A nanobody against a bacterial ArsR family regulator

The surface we are looking at belongs to a bacterial ArsR family transcriptional regulator. The nanobody covers two loops and the strands and helix beside them, where prolines and other nonpolar side chains lie among polar ones.

Here is the target: MNQAHAAEVFRALSVPNRMHILMLLKAKGPLPVKTIAETLELTSPAVSQHLKVLRQAGLVQAERQGYFVPYAVDDHALSDCCGMLVHMCAHPGHHGKTSECACKTEAERLFHRRERLLSELHRIETELEAFREQGE

And here is the starting nanobody: QVQLVESGGGLVQAGGSLRLSCAASGITSSIYDMGWYRQAPGKERELVAGIYVFVGITYYADSVKGRFTISRDNAKNTVYLQMNSLKPEDTAVYYCAAKSYSGGFSQYWGQGTQVTVSS

Here is the predicted structure of the unmutated complex.
Amino acid sequence: MNQAHAAEVFRALSVPNRMHILMLLKAKGPLPVKTIAETLELTSPAVSQHLKVLRQAGLVQAERQGYFVPYAVDDHALSDCCGMLVHMCAHPGHHGKTSECACKTEAERLFHRRERLLSELHRIETELEAFREQGE
Amino acid sequence: QVQLVESGGGLVQAGGSLRLSCAASGITSSIYDMGWYRQAPGKERELVAGIYVFVGITYYADSVKGRFTISRDNAKNTVYLQMNSLKPEDTAVYYCAAKSYSGGFSQYWGQGTQVTVSS
């Protein structure tokens, strides 16, 4: 994620009602404008404007499903934004301690990545072994 | 993927009632909305009623408001449509639908159940 895109995401998140919309969608799944508006006690035009900003920033997706257009959080985009903040907190140019950012050390990241890859490899090998047994 | 099985359709006289059921099975954890649509001969499929699973908010087409009630049994992934004060214009094939989101939007349909309201 480049810095210009990150700035757009942070600008989109700078308004409390947009944060509330994202939190609702994260917790309750995809919802159309009317349902979001009723739940958060906002007008439908206000919610629609907020969703437009969030969609332009890539934080929500929408797809027409017949009569309704539900909006959902893009979890990948949120994860990328979070990763950017963690990277900024861990930048080596800082003098003091990390300010309770809870950033993982590189070694911890590598250990976790290794564990995930080993789990995926095991799953793939199990699936391949199952194919061999079926083919016999 | 999600499978939907409808039941409860049939023939009924005007003013009567029917209760439709739709049971969802398969990978149901990403279902966020379930509902009913109907299609009369020569017409487009139209919304009848729906429920947003996690918020519990129901919504209805204007033509059925006050006569039809949608409800859900959370434990069984089953939705019900109670249809009261039925009219001949309610005659249609009724389809259960489920909407799912898991990195992308998907919509699943049942096979449909015929509801016929005689005058």
């Amino acid at each position: 994620m480049n810095q210009a895109h990150a700035a757009e995401v942070f600008r989109a998140l700078s308004v409390p009602n947009r944060m509330h919309i994202l939190m609702l969608l994260k917790a309750k799944g995809p919802l159309p404008v009317k349902t979001i508006a009723e739940t958060l006690e906002l007008t439908s035009p206000a919610v629609s404007q907020h969703l437009k900003v969030l969609r332009q920033a890539g934080l929500v997706q929408a797809e027409r499903q017949g009569y309704f257009v539900p909006y959902a959080v893009d979890d990948h985009a949120l994860s990328d934004c979070c990763g950017m903040l963690v990277h900024m907190c861990a930048h080596p140019g800082h003098h003091g301690k990390t300010s309770e950012c809870a950033c993982k050390t590189e070694a911890e990241r590598l250990f976790h990545r290794r564990e995930r890859l080993l789990s995926e490899l095991h799953r793939i090998e199990t699936e391949l072994e199952a194919f061999r047994e079926q083919g016999e | 993927q999600v499978q939907l099985v409808e039941s409860g359709g049939g023939l009924v006289q005007a003013g009567g009632s029917l209760r439709l059921s739709c049971a969802a099975s398969g990978i149901t954890s990403s279902i966020y909305d379930m509902g009913w649509y109907r299609q009369a001969p020569g017409k487009e499929r139209e919304l009848v009623a729906g429920i947003y699973v996690f918020v519990g908010i129901t919504y209805y087409a204007d033509s059925v408001k006050g006569r039809f009630t949608i409800s859900r049994d959370n434990a069984k992934n089953t939705v019900y449509l109670q249809m009261n004060s039925l009219k001949p214009e309610d005659t249609a094939v009724y389809y259960c639908a489920a909407k799912s989101y898991s990195g992308g939007f998907s919509q699943y349909w049942g096979q449909g159940t015929q509801v016929t309201v005689s005058s």

Residues are numbered sequentially along each chain, without an antibody numbering scheme. Every structure is predicted, and every effect comes from comparing computed interfaces, so nothing here is measured. Each mutant is made from the best design so far, which we call the parent sequence.

We begin with F105Y in CDR3, where the phenylalanine lies against target P30, Q61, A62, E63, Q65, P70 and A72. The change is computed to be unfavorable. The mutant cannot be placed on the target with confidence, so we can only suspect that the site has little room for a hydroxyl.

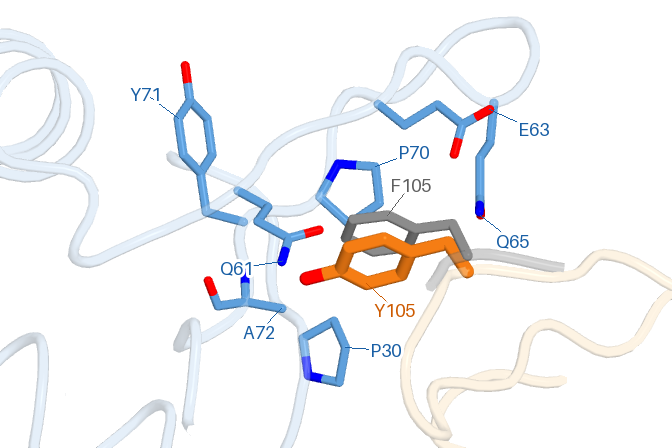
F105Y laid onto the parent's pose, with the old side chain gray, the new one orange, and target residues including P30, E63 and P70 blue. These views use one predicted model apiece and draw its polar contacts as dashes; some don't hold up in repeat predictions, and the text doesn't count them.

Also in CDR3, K99Y replaces a lysine that rests on target Q65. This is a predicted gain, and Y99 enters the parent sequence. The tyrosine meets the same glutamine, perhaps offering its amide a broader, firmer surface than a flexible lysine can.

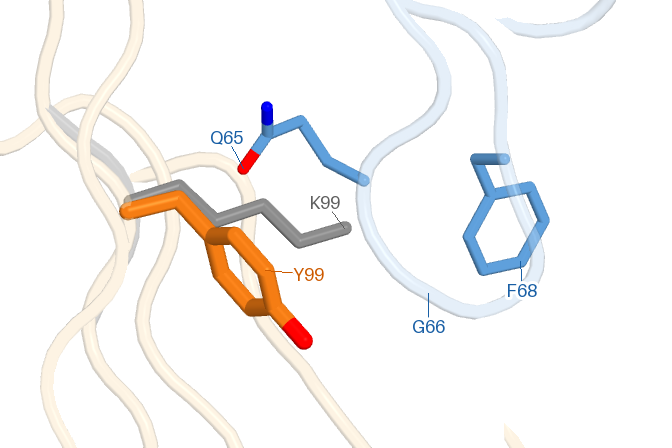
K99Y beside target Q65, G66 and F68.

In CDR1, D33N changes an aspartate that has no lasting contact with the target. The predicted effect is strongly positive, and we keep it. N33 now touches target F68, as do binder Y32 and Y99, while binder Y59 lets go of it. Removing the charge probably makes it easier to bury that nonpolar ring here.

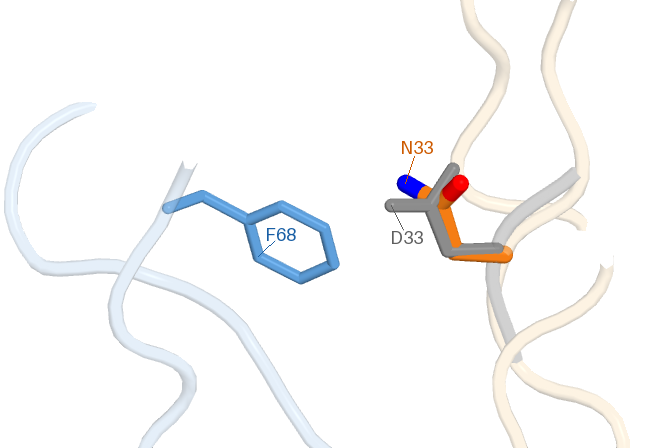
D33N beside target F68.

Moving to CDR2, Y52E replaces a tyrosine lying on target L31 and P32. The mutant scores below the parent sequence. Glutamate only grazes those residues and target T35, although binder Y59 picks up target Y67. A carboxylate seems a poor cover for leucine and proline.

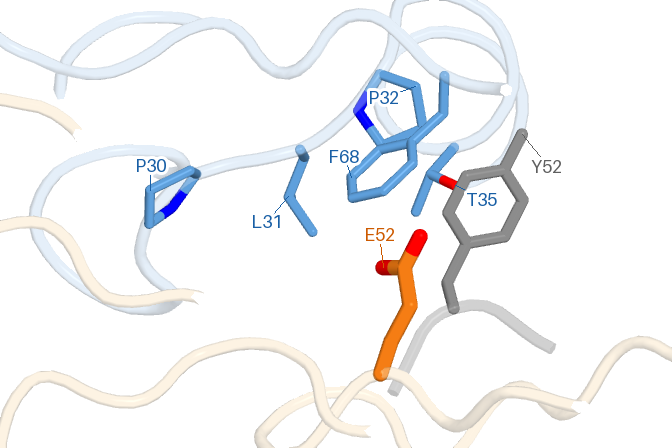
Y52E with target L31, P32 and T35.

Back in CDR3, Y99S removes the ring that now contacts target Q65 and F68. The result is a predicted loss. Serine hardly reaches Q65, and both it and binder Y32 are out of contact with F68, suggesting that it is too small for this space.

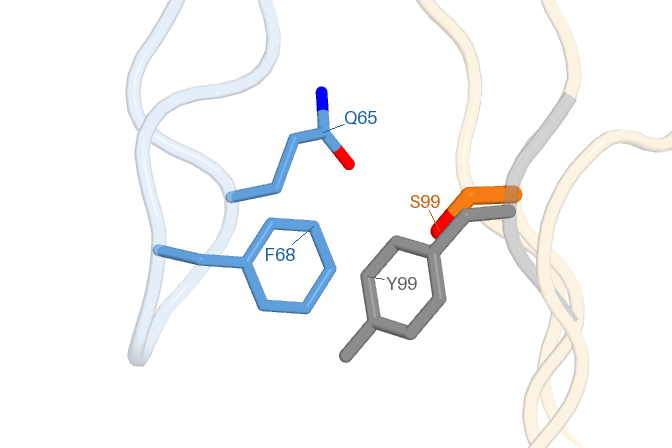
Y99S with target Q65 and F68.

Y99R trades that same ring, with its contacts to target Q65 and F68, for a long, charged side chain. This is expected to reduce affinity. Arginine and binder Y32 both hydrogen-bond to Q65, but neither touches F68, which regains binder Y59. Binder F105 also loses Q65. The new bonds apparently do not repay the lost packing.

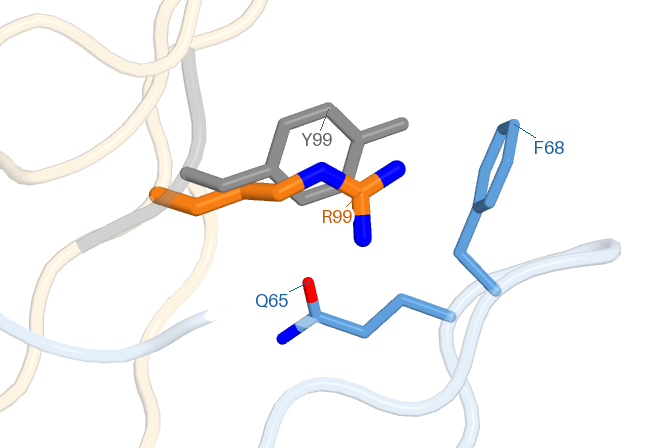
R99 from the Y99R change, with target Q65 and F68.

Now consider V55H in CDR2, where valine sits against target K28 and L31. We get a large predicted loss. Histidine keeps both contacts, reaches target T35 and hydrogen-bonds to target T39, while binder Y32 loses target F68. The local contacts do not explain the loss, though a bulkier, more polar residue might shift the neighboring loops.

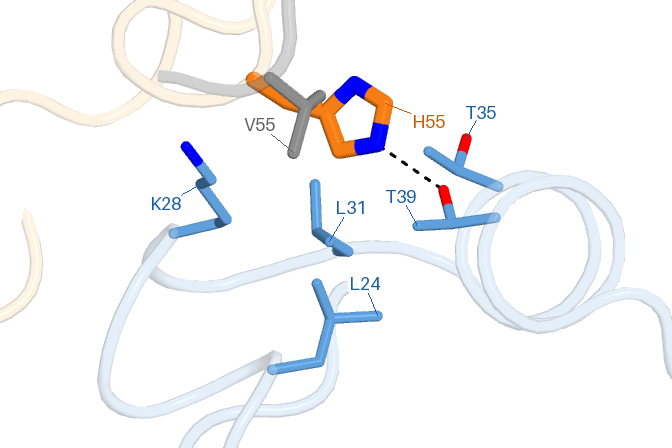
V55H among target K28, L31, T35 and T39.

With Y99L, a branched nonpolar side chain replaces the tyrosine on target Q65 and F68. The predicted effect is negative. Leucine holds only Q65, and binder Y32 again parts from F68. Lysine, serine, arginine and leucine all trail tyrosine, which points to a preference for a broad, flat ring.

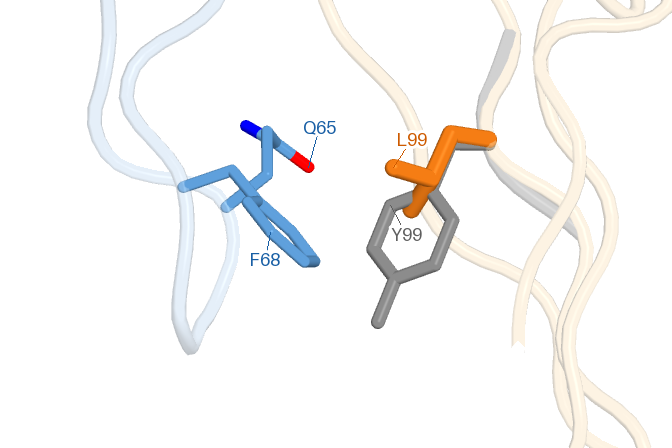
Y99L near target Q65 and F68.

I57V shortens a CDR2 isoleucine that brushes T35 and T39 on a target helix. It scores about level with the parent sequence, so I57 stays. Valine settles against T35, and the extra carbon seems to matter little at this edge.

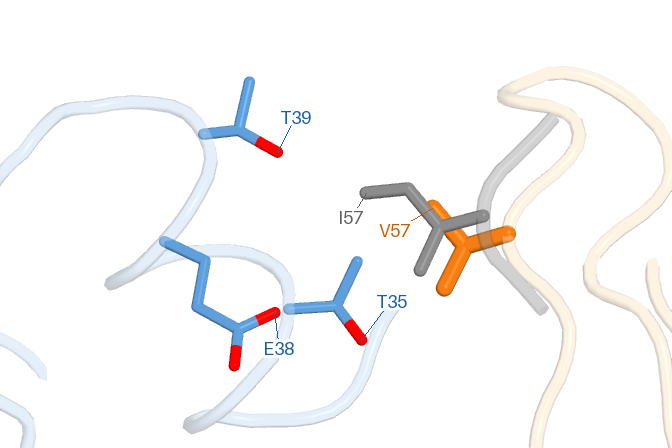
I57V facing target T35, E38 and T39.

Y101F takes the hydroxyl from a CDR3 tyrosine that contacts target P30, Q61 and A72 and hydrogen-bonds to Q61 and the backbone of target V73. The change is computed to be roughly neutral and is not kept. Both bonds disappear, but the packing remains. The bonds may only just repay the cost of taking the hydroxyl out of water.

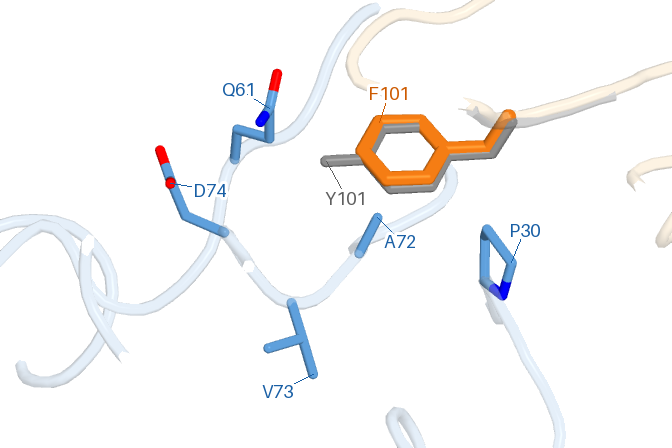
Y101F with target P30, Q61, A72 and V73.

Y52F makes the same swap in CDR2, on the ring that covers target L31 and P32. This mutant scores above the parent sequence and takes its place. Phenylalanine retains both contacts and adds target F68, probably because a wholly nonpolar ring better suits these neighbors.

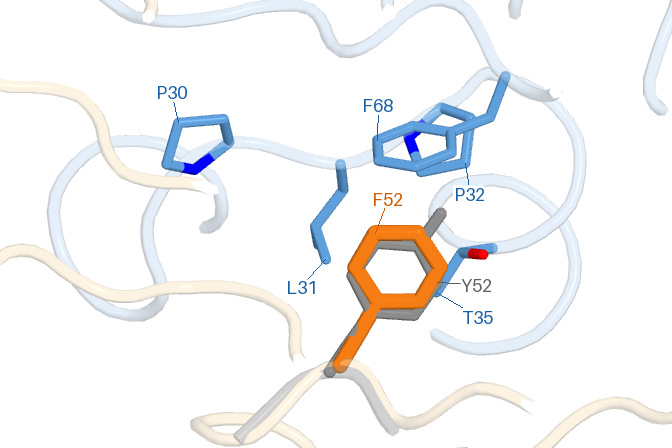
Y52F with target L31, P32 and F68.

In CDR1, Y32Q replaces a tyrosine touching target P30, F68 and P70. The change is computed to be strongly unfavorable. No reliable pose emerges, so the new contacts are unknown, but the ring plausibly serves to bridge the two target loops.

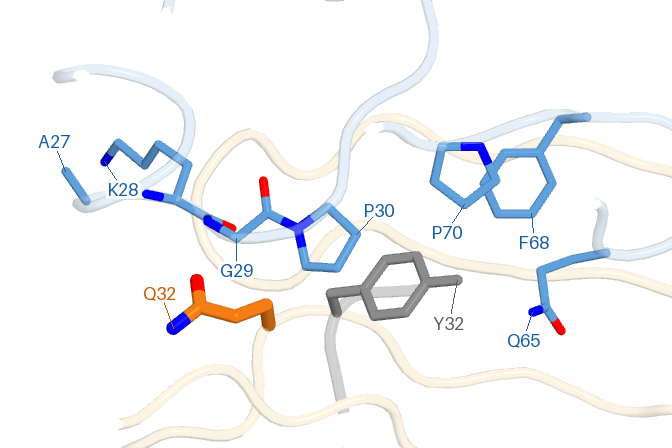
Y32Q with target P30, F68 and P70.

F105T puts a small polar residue in place of the CDR3 ring that spans the target from P30 and P70 to the strand residues Q61, A62 and A72. The predicted loss is large. Threonine hydrogen-bonds to target E63 and touches Q65, but the other packing at this position is gone, and binder Y32 loses target F68. It presumably leaves much of the site unfilled.

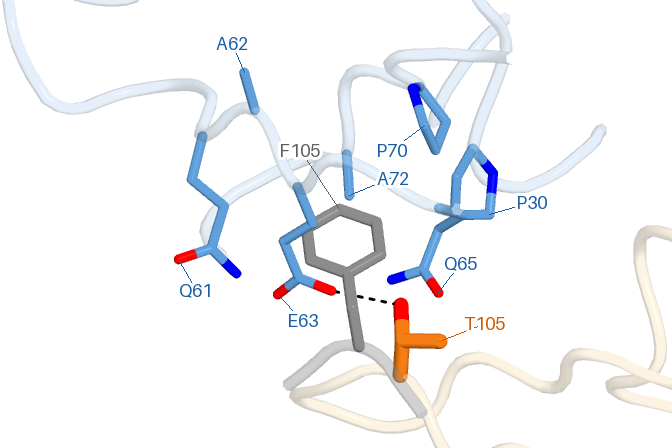
F105T with target P30, E63, Q65 and P70.

F52L exchanges the CDR2 ring on target L31, P32 and F68 for leucine. This mutant scores far below the parent sequence. Leucine misses L31, binder Y37 and R45 lose target Y67, and binder I57 loses target T35, although binder Y32 gains a hydrogen bond to target Q65. The ring's shape may help seat the whole nanobody.

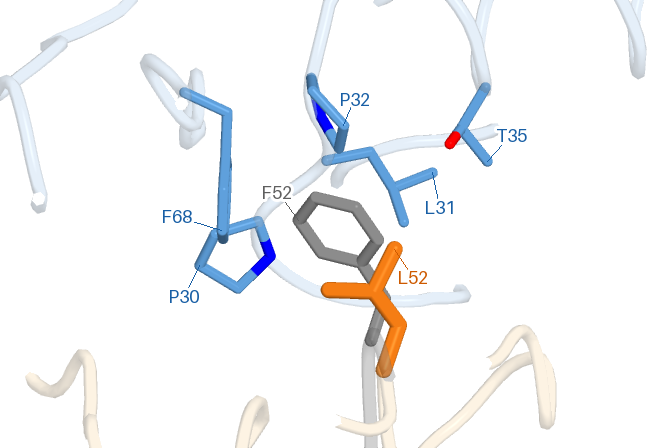
F52L near target L31, P32 and F68.

Nearby, F54V shrinks a phenylalanine that leans on target K28. The predicted effect is negligible, and the parent sequence keeps F54. Valine still meets K28, so a smaller nonpolar group appears sufficient.

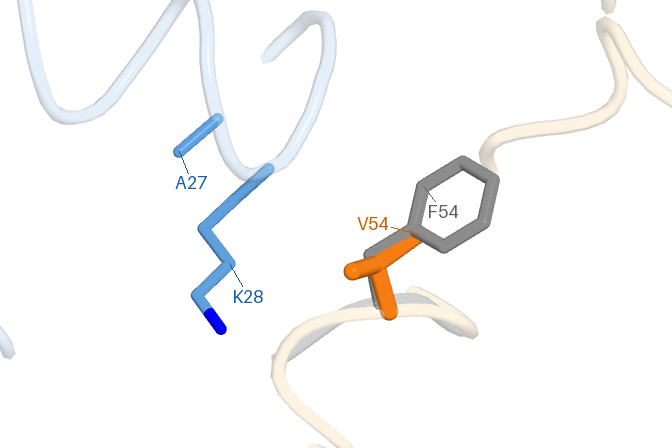
F54V with target A27 and K28, the parent laid onto the mutant's pose.

F105K brings a positive charge to the position whose ring covers target P30, P70, E63 and their neighbors. It is expected to reduce affinity sharply. Lysine finds no stable partner, not even E63, and binder Y101 loses target A72 and its hydrogen bonds to target Q61 and V73. This part of CDR3 seems to lose its anchor.

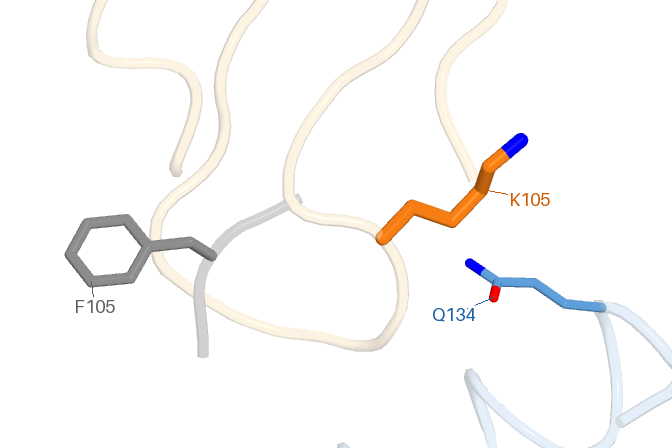
F105K with target Q134, the parent laid onto the mutant's pose.

F105L offers a smaller nonpolar side chain in place of that ring across the target's prolines and strands. The predicted effect is strongly negative. Leucine contacts target E63, Q65 and P70 but misses P30, Q61, A62 and A72. Hydrophobicity apparently needs to come with the ring's reach.

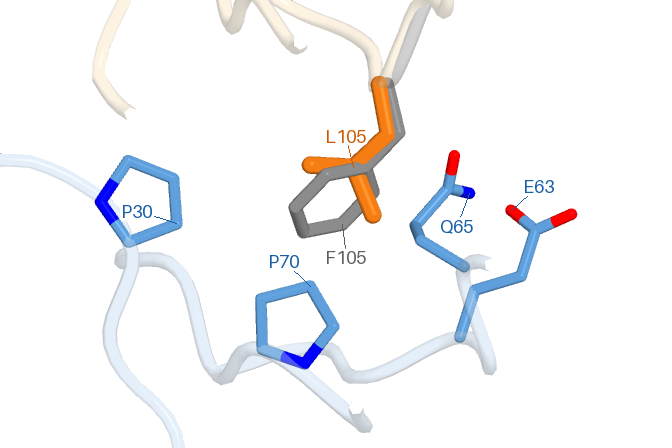
F105L with target P30, E63, Q65 and P70, the parent laid onto the mutant's pose.

The best design therefore carries D33N, Y52F and K99Y. It scores far above the starting nanobody, and its interface is predicted with confidence.

Here is its sequence: QVQLVESGGGLVQAGGSLRLSCAASGITSSIYNMGWYRQAPGKERELVAGIFVFVGITYYADSVKGRFTISRDNAKNTVYLQMNSLKPEDTAVYYCAAYSYSGGFSQYWGQGTQVTVSS

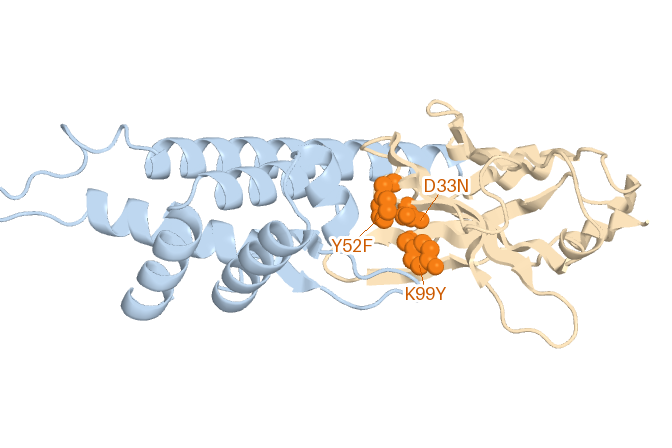
The final complex, with the target pale blue, the binder pale orange, and the side chains changed by D33N, Y52F and K99Y as orange spheres.

So what does this target want from a binder? The predictions favor aromatic rings over its loops and strands. Binder position 105 prefers phenylalanine, reaching from target P30 and P70 to the strands, and position 52 prefers phenylalanine against target L31, P32 and F68. Tyrosines at 32 and 99 and a neutral asparagine at 33 complete the cluster around target F68. Binder position 101 accepts either tyrosine or phenylalanine, positions 54 and 57 tolerate valine, and 55 does much better with valine than with histidine.

The predictions argue against the charged residues tried at 33, 52, 99 and 105, against a hydroxyl on the ring at 52 or 105, and against giving up the central rings, even when the replacement makes a new hydrogen bond.